Scientist: The target is a thioredoxin family protein from Bacillaceae: MKQQLSYLILTSFLLTSGCWATEAVTNYPFENEEEQIITVLFSNNHTIQNESSFYDALLEFQQLYPDYDLPLTIVYEDERDIIQYFEITEFPTLLVIDGQTVELRIEGHHGKEDILNKLNSIVPQQM

The starting nanobody, numbered sequentially along its chain, is: QVQLVESGGGLVQAGASLRLSCAASGSISSVLILTMGWYRQAPGKQRELVAAINNGNGRTNYADSVKGRFTISRDRAKNMVYLQMNSLKPEDTAVYYCNFYYYGGSGPYESWGQGTQVTVSS

In silico complex, binder last:
């Protein structure tokens, strides 16, 4: 009798917790209010050398397209809620996000020219 | 090679407001700006973080002592960072420094301004 009541109470509590968990999963984690394109590099300290190609590609991209604002954010592996939201499974991972939509996802080790070619693919046609 | 110049400091009474500005110049197009912030140092004390803003996503971080009173913001087009300081207290008296953290092709770098004095009288 008391054990069955404890299960019913726990079930009700879990439904409430489910509502909280659902809100956390559906919340876009960044505070960019301007509906602009942003770049996010997910990083851990174990892959520092793999990350230099991403920084160098982003620098070259910025120089090639000075009017195309693509600001960079670094998110480390201890930011677990953000990592879960974007379903990050390896490091480094680069995302380009337009509004709240992931437009480009580059997972794992890549060379600078490969990254740059992928970045170039998101630029609108020449004006 | 990023140069920073702070302005907007001064002498004010407790409860007043000030707005600090930080102008960035130099090789801005040759670096990736990552984080911008304001630090302060009172006489005989360690330099402490006041507020920081992530250039990429606009997320902010504040020292507990200034939450709800100070607001950091940025204008990326003008390469400006601001600190709106409301409800100033004598404890806010310090030299305020602007800081940019950025990638410059061989690793991350920091640039610091020369500072602007804020003095809050009781």
């Amino acid at each position: 009798m008391k054990q069955q009541l404890s299960y019913l109470i726990l079930t009700s509590f879990l439904l409430t917790s489910g509502c909280w968990a659902t809100e956390a999963v559906t919340n876009y984690p960044f505070e960019n209010e301007e509906e602009q394109i942003i770049t996010v590099l997910f990083s851990n300290n174990h892959t520092i050398q793999n990350e230099s190609s991403f920084y160098d590609a982003l620098l070259e991209f910025q120089q090639l397209y000075p009017d195309y604002d693509l600001p960079l954010t670094i998110v480390y592996e201890d930011e677990r809620d953000i990592i879960q939201y974007f379903e990050i499974t390896e490091f480094p991972t680069l995302l380009v996000i337009d509004g709240q939509t992931v437009e480009l996802r580059i997972e794992g080790h890549h060379g600078k020219e490969d990254i740059l070619n992928k970045l170039n693919s998101i630029v609108p046609q020449q004006m | 090679q990023v140069q920073l110049v702070e302005s907007g400091g001064g002498l004010v009474q407790a409860g007043a407001s000030l707005r600090l500005s930080c102008a960035a110049s130099g090789s801005i197009s040759s670096v990736l700006i990552l984080t911008m912030g304001w630090y302060r140092q009172a006489p005989g004390k360690q330099r402490e973080l006041v507020a920081a803003i992530n250039n990429g996503n606009g997320r902010t971080n504040y020292a507990d002592s200034v939450k709800g009173r100070f607001t950091i913001s940025r204008d990326r087009a003008k390469n400006m960072v601001y600190l709106q300081m409301n409800s100033l207290k004598p404890e806010d008296t310090a030299v305020y420094y602007c800081n940019f953290y950025y990638y410059g092709g061989s690793g991350p770098y920091e640039s610091w301004g020369q500072g602007t004095q804020v003095t809050v009288s009781s």

All structures and outcomes here are computed, and none has experimental confirmation.

Could L32F with G56L weaken the interaction with the target?

Colleague: Yes, the pair likely weakens it. In CDR1, F32 keeps leucine's packing against the target's helical Y55, L58 and L59 and adds Q62 and L72. In CDR2, G56 only grazes the target, whereas L56 rests on strand residues L72, T73 and I74, with a backbone hydrogen bond to T73. The binder also sits differently, perhaps to accommodate the bulk.

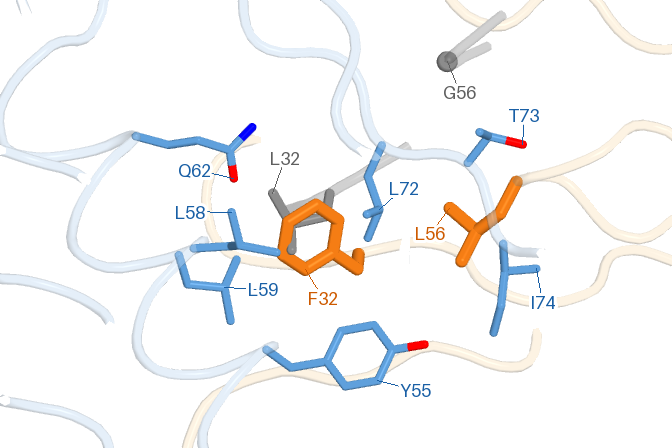
L32F and G56L near target Y55, L58, L59, Q62 and L72 to I74, with old side chains gray, new ones orange and target residues blue. Dashes in these pictures mark polar contacts in a single prediction; the text follows the consensus of the predictions, so the two can differ.

Scientist: Is the V31W mutant a stronger binder than the baseline?

Colleague: No, it is predicted to be far weaker. Either residue at this CDR1 position makes a backbone hydrogen bond to target Q62, and the binder's R59 even gains a salt bridge with target E79. Tryptophan may be too large here, but the contacts don't explain the drop.

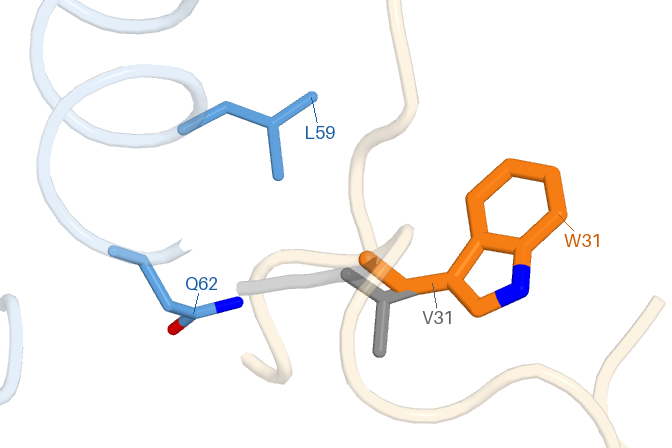
V31W beside target L59 and Q62.

Scientist: Does N57S make this a better or a worse binder?

Colleague: A better one, by prediction, so it becomes the baseline. In CDR2, serine retains asparagine's packing on target F30 and T73 and its backbone hydrogen bond to T73, while adding backbone-to-backbone bonds with E31 and N32. The binder's N54 loses its hydrogen bond to T73, but G56 gains a backbone bond there, and R59 pairs with target E79. A more compact side chain may let the loop settle closer.

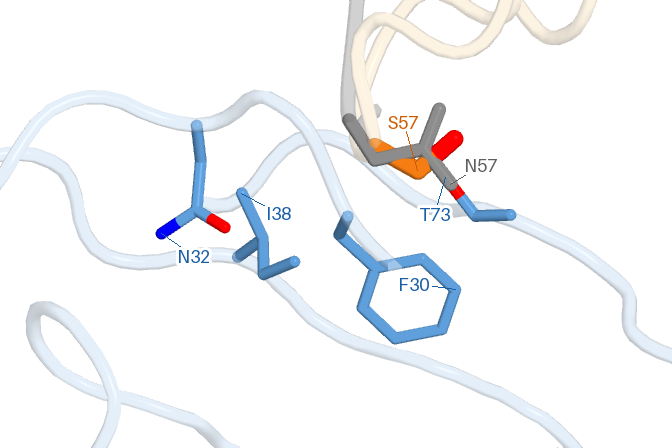
N57S among target F30, N32, I38 and T73.

Scientist: Do I28L and N55R weaken the interaction?

Colleague: No, the modelled interaction tightens greatly, and both carry forward. Position 28 in CDR1 only brushes target Q62, before and after. In CDR2, N55 hardly reaches target P71, whereas R55 lies against it and forms a salt bridge with D69. The binder's framework R76 gains a hydrogen bond to the backbone of target I37, though G56 loses its bond to T73. A long, positive side chain beside an aspartate plausibly explains the gain, but neither mutation appears alone.

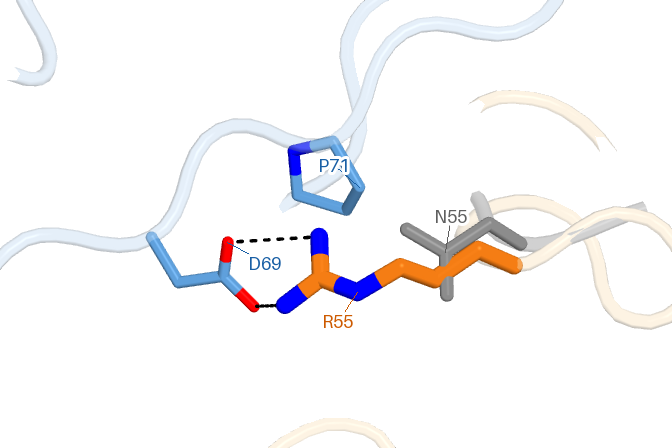
N55R beside target D69 and P71.

Scientist: Could S57G with P108L weaken the interaction?

Colleague: Unlikely; it should stay similar, and the baseline stands. Glycine gives up serine's packing on target F30 and T73 but preserves the backbone bonds to E31 and T73, suggesting that the main chain does much of the work. In CDR3, leucine sits against target I48 just as proline does.

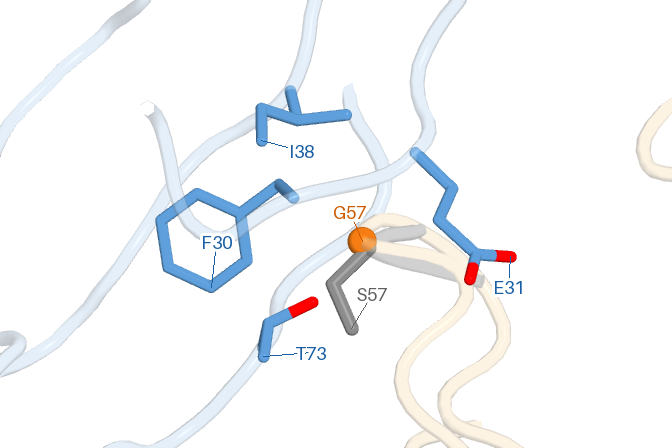
S57G with target F30, E31, I38 and T73.

Scientist: Is the mutant with S29A and S57P stronger than the baseline?

Colleague: No, it is expected to be weaker. In CDR1, position 29 loses its backbone hydrogen bond to target Q62. P57 exchanges serine's packing and its bonds to target E31 and T73 for packing on N32 and I38. The binder shifts, with L32 replacing L34 against target L72 and R55 leaving P71 to bond with Q62. Proline lacks an amide hydrogen and restricts the backbone, so it may be responsible, though S29A could contribute.

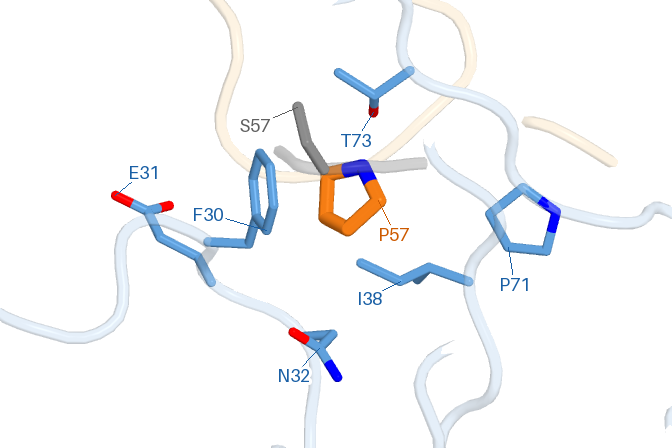
S57P amid target F30, E31, N32, I38, P71 and T73.

Scientist: For S57A with Y103F, is the binder better or worse?

Colleague: Neither; predicted binding stays comparable, and neither mutation is kept. Alanine reproduces serine's packing on target F30 and T73 and the backbone bonds to E31 and T73. In CDR3, F103 still covers target I48, Y55 and L59 but loses tyrosine's contact and hydrogen bond with D56. The binder's N54 gains packing on T73. Both hydroxyl groups look dispensable.

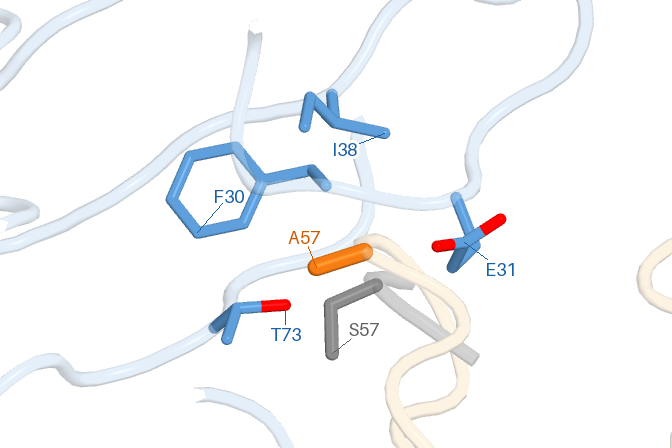
S57A next to target F30, E31, I38 and T73.

Scientist: Does G107E weaken the interaction?

Colleague: No, the computed interaction is essentially unaffected, so glycine stays. This CDR3 position has no lasting target contact as glycine, and glutamate only skims target Q49. The new charge seems to lie at the rim without a partner.

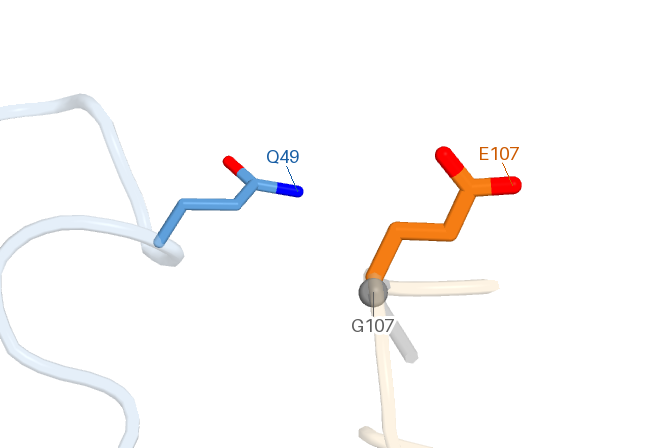
G107E near target Q49.

Scientist: Could Y102F with G105D weaken it?

Colleague: Unlikely; binding should stay similar, and the baseline holds. In CDR3, neither residue at 102 steadily engages the target, while 105 goes from grazing target D56 and L59 to grazing only L59. The binder shifts: its Y103 loses packing on L59, its N54 packs against and hydrogen-bonds to target T73, and its R74 forms a salt bridge with target E31. These changes may offset one another.

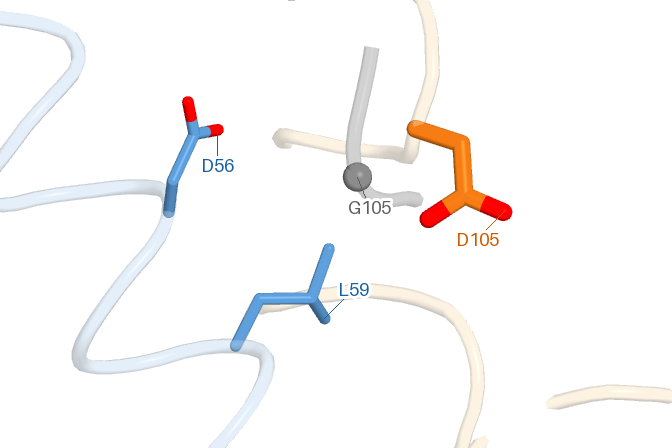
G105D near target D56 and L59.

Scientist: Is the mutant with L28R and Y103I a stronger binder?

Colleague: No, the prediction is weaker binding. R28 gains a backbone hydrogen bond to target Q62, and the binder's L34 reaches target I74. However, I103 keeps only target I48 and Y55, giving up tyrosine's packing on D56 and L59 and its bond to D56. A short, branched side chain probably covers this helix less well than a ring, although the arginine may share the cost.

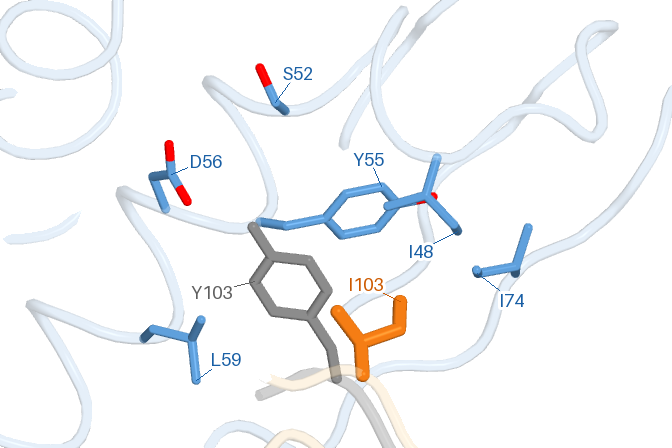
Y103I with target I48, S52, Y55, D56, L59 and I74.

Scientist: Do N54E and P108F make the binder better or worse?

Colleague: Better, as modelled, and both enter the baseline. In CDR2, N54 lightly touches target T73, and E54 is similarly marginal at T73 and I74. P108 packs only on target I48, whereas F108 spans I48, Y55 and I74. The binder's L34 also gains I74, while Y103 lets go of I48. The ring could be filling out a hydrophobic patch, but the gain belongs to the pair.

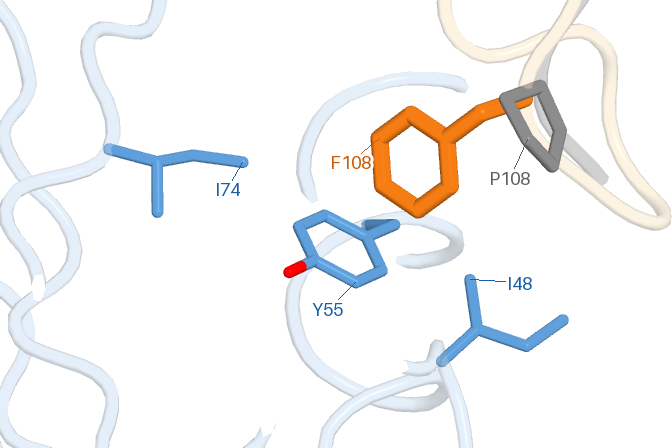
P108F with target I48, Y55 and I74.

Scientist: Do S57V and S106L weaken the interaction?

Colleague: No, it is predicted to be essentially unchanged, so both serines remain. Valine preserves the packing on target F30 and T73 and the backbone bond to T73, but loses the bonds to E31 and N32, which therefore seem optional. The binder's R55 also slips off target P71. Position 106 in CDR3 makes no consistent contact either way.

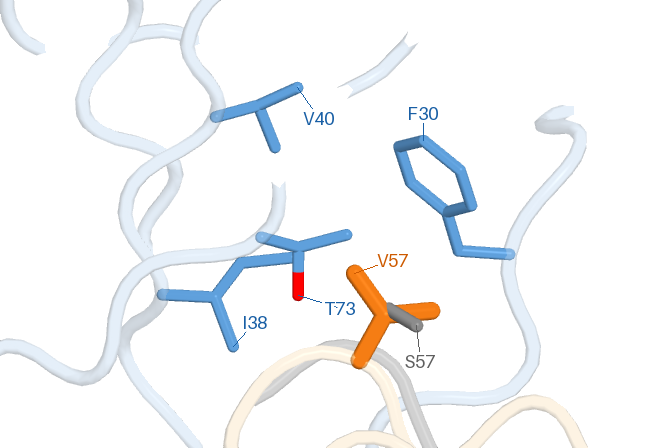
S57V among target F30, I38, V40 and T73.

Scientist: Could G56D with G58H weaken it?

Colleague: Yes, they likely do. Unlike the lightly touching glycine, the binder's D56 presses on target P71 and L72 and hydrogen-bonds to the L72 backbone. Position 58, also in CDR2, still only brushes target E31. The binder shifts, its L28 and S29 lose their backbone bonds to target Q62, and L34 leaves L72. New contacts from S29 to target Q63 and Y103 to target D56 apparently don't compensate. As with G56L, a side chain here may displace the binder, though both cases involve another mutation.

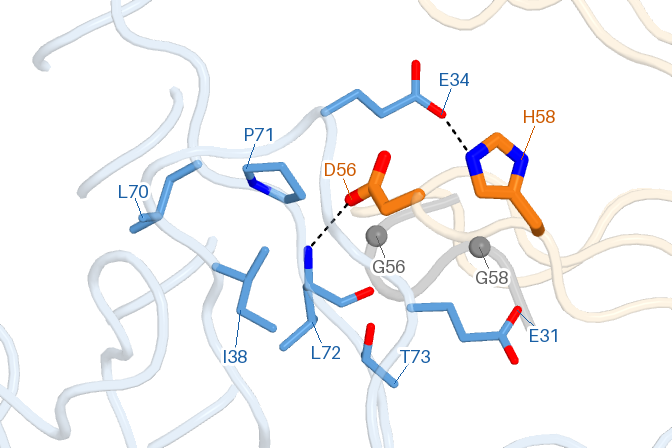
G56D and G58H with target E31, E34, I38 and L70 to T73.

Scientist: Is Y103F alone stronger than the baseline?

Colleague: No, it is predicted to be equivalent, and tyrosine stays. Phenylalanine keeps the packing on target Y55 and L59 and loses only the hydrogen bond to D56. That bond evidently adds little, perhaps because water can satisfy the same groups.

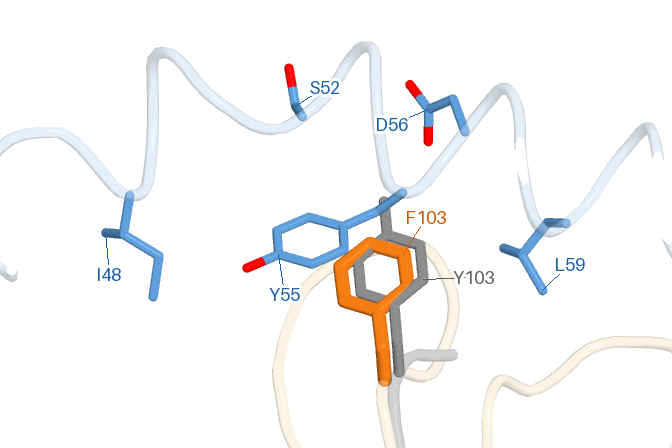
Y103F with target I48, S52, Y55, D56 and L59.

Scientist: Do E54Q and S57A give a better or a worse binder?

Colleague: Neither; expected binding is comparable, and the baseline is unchanged. Glutamine skims target T73 and I74 as glutamate does, so the negative charge seems unnecessary. Alanine retains serine's packing and its backbone bonds to target E31 and T73, dropping only the one to N32.

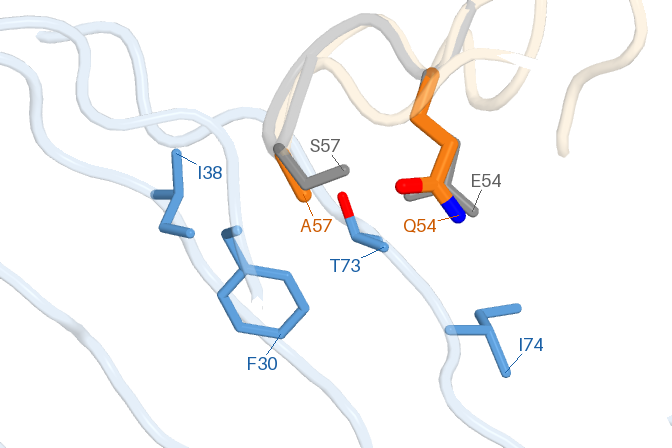
S57A and E54Q near target F30, I38, T73 and I74.

Scientist: Do S30L and F108V weaken the interaction?

Colleague: No, the modelled interaction is about the same, and neither is adopted. Position 30 in CDR1 stays on the fringe of target L59, Q62 and Q63. V108 loses all of phenylalanine's packing on target I48, Y55 and I74, and the binder's L34 loses I74. The contacts don't explain why this costs so little, which cautions against crediting F108 alone for the earlier gain.

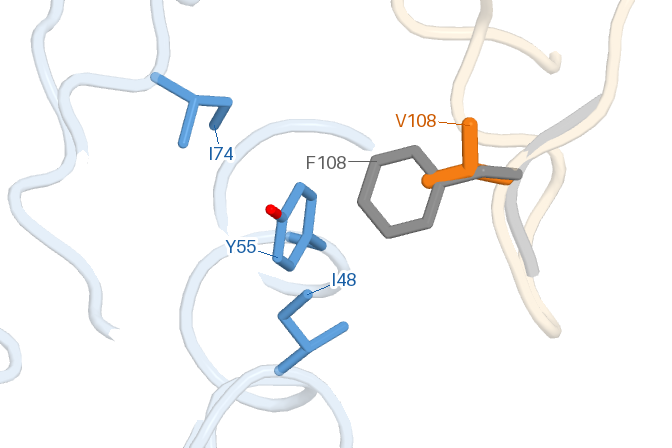
F108V with target I48, Y55 and I74.

Scientist: Which design is best overall?

Colleague: The one carrying I28L, N54E, N55R, N57S and P108F, predicted to bind far better than the start, with a confidently modelled interface: QVQLVESGGGLVQAGASLRLSCAASGSLSSVLILTMGWYRQAPGKQRELVAAIERGSGRTNYADSVKGRFTISRDRAKNMVYLQMNSLKPEDTAVYYCNFYYYGGSGFYESWGQGTQVTVSS

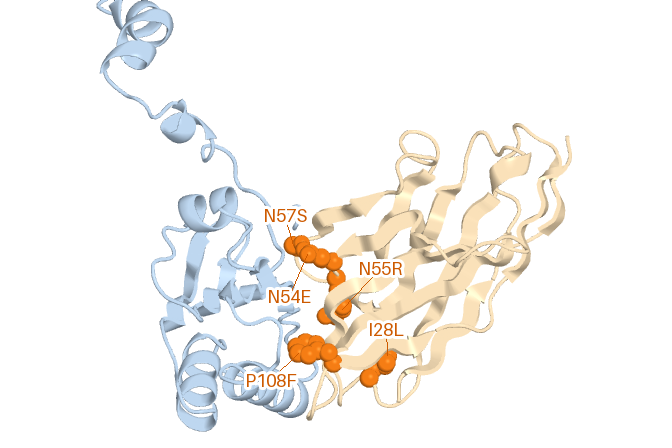
The final complex, with the target pale blue, the binder pale orange and side chains that differ from the start as orange spheres.

Scientist: What does this target want from a binder?

Colleague: The predictions favor hydrophobic cover for the target's helix and neighboring strand: binder L32 on Y55, L58 and L59, L34 on L72 and I74, and an aromatic ring at 103, either tyrosine or phenylalanine, on Y55 and L59. F108 extends that cover but appears replaceable.

Around this patch, they favor arginines facing target acids, with binder R55 and R76 at D69 and R59 at E79. Backbone hydrogen bonds complete the interface, from binder positions 28, 29 and 31 to target Q62 and from 57 to target T73. Position 57 suits a compact residue, with serine, alanine, glycine and valine all appearing in comparable designs.

The clearest thing to avoid is tryptophan at binder position 31. Paired mutations also argue, less directly, against proline at 57, isoleucine at 103 and replacing glycine at 56. Extra contacts bring no predicted benefit in the mutants where the binder moves out of its original position.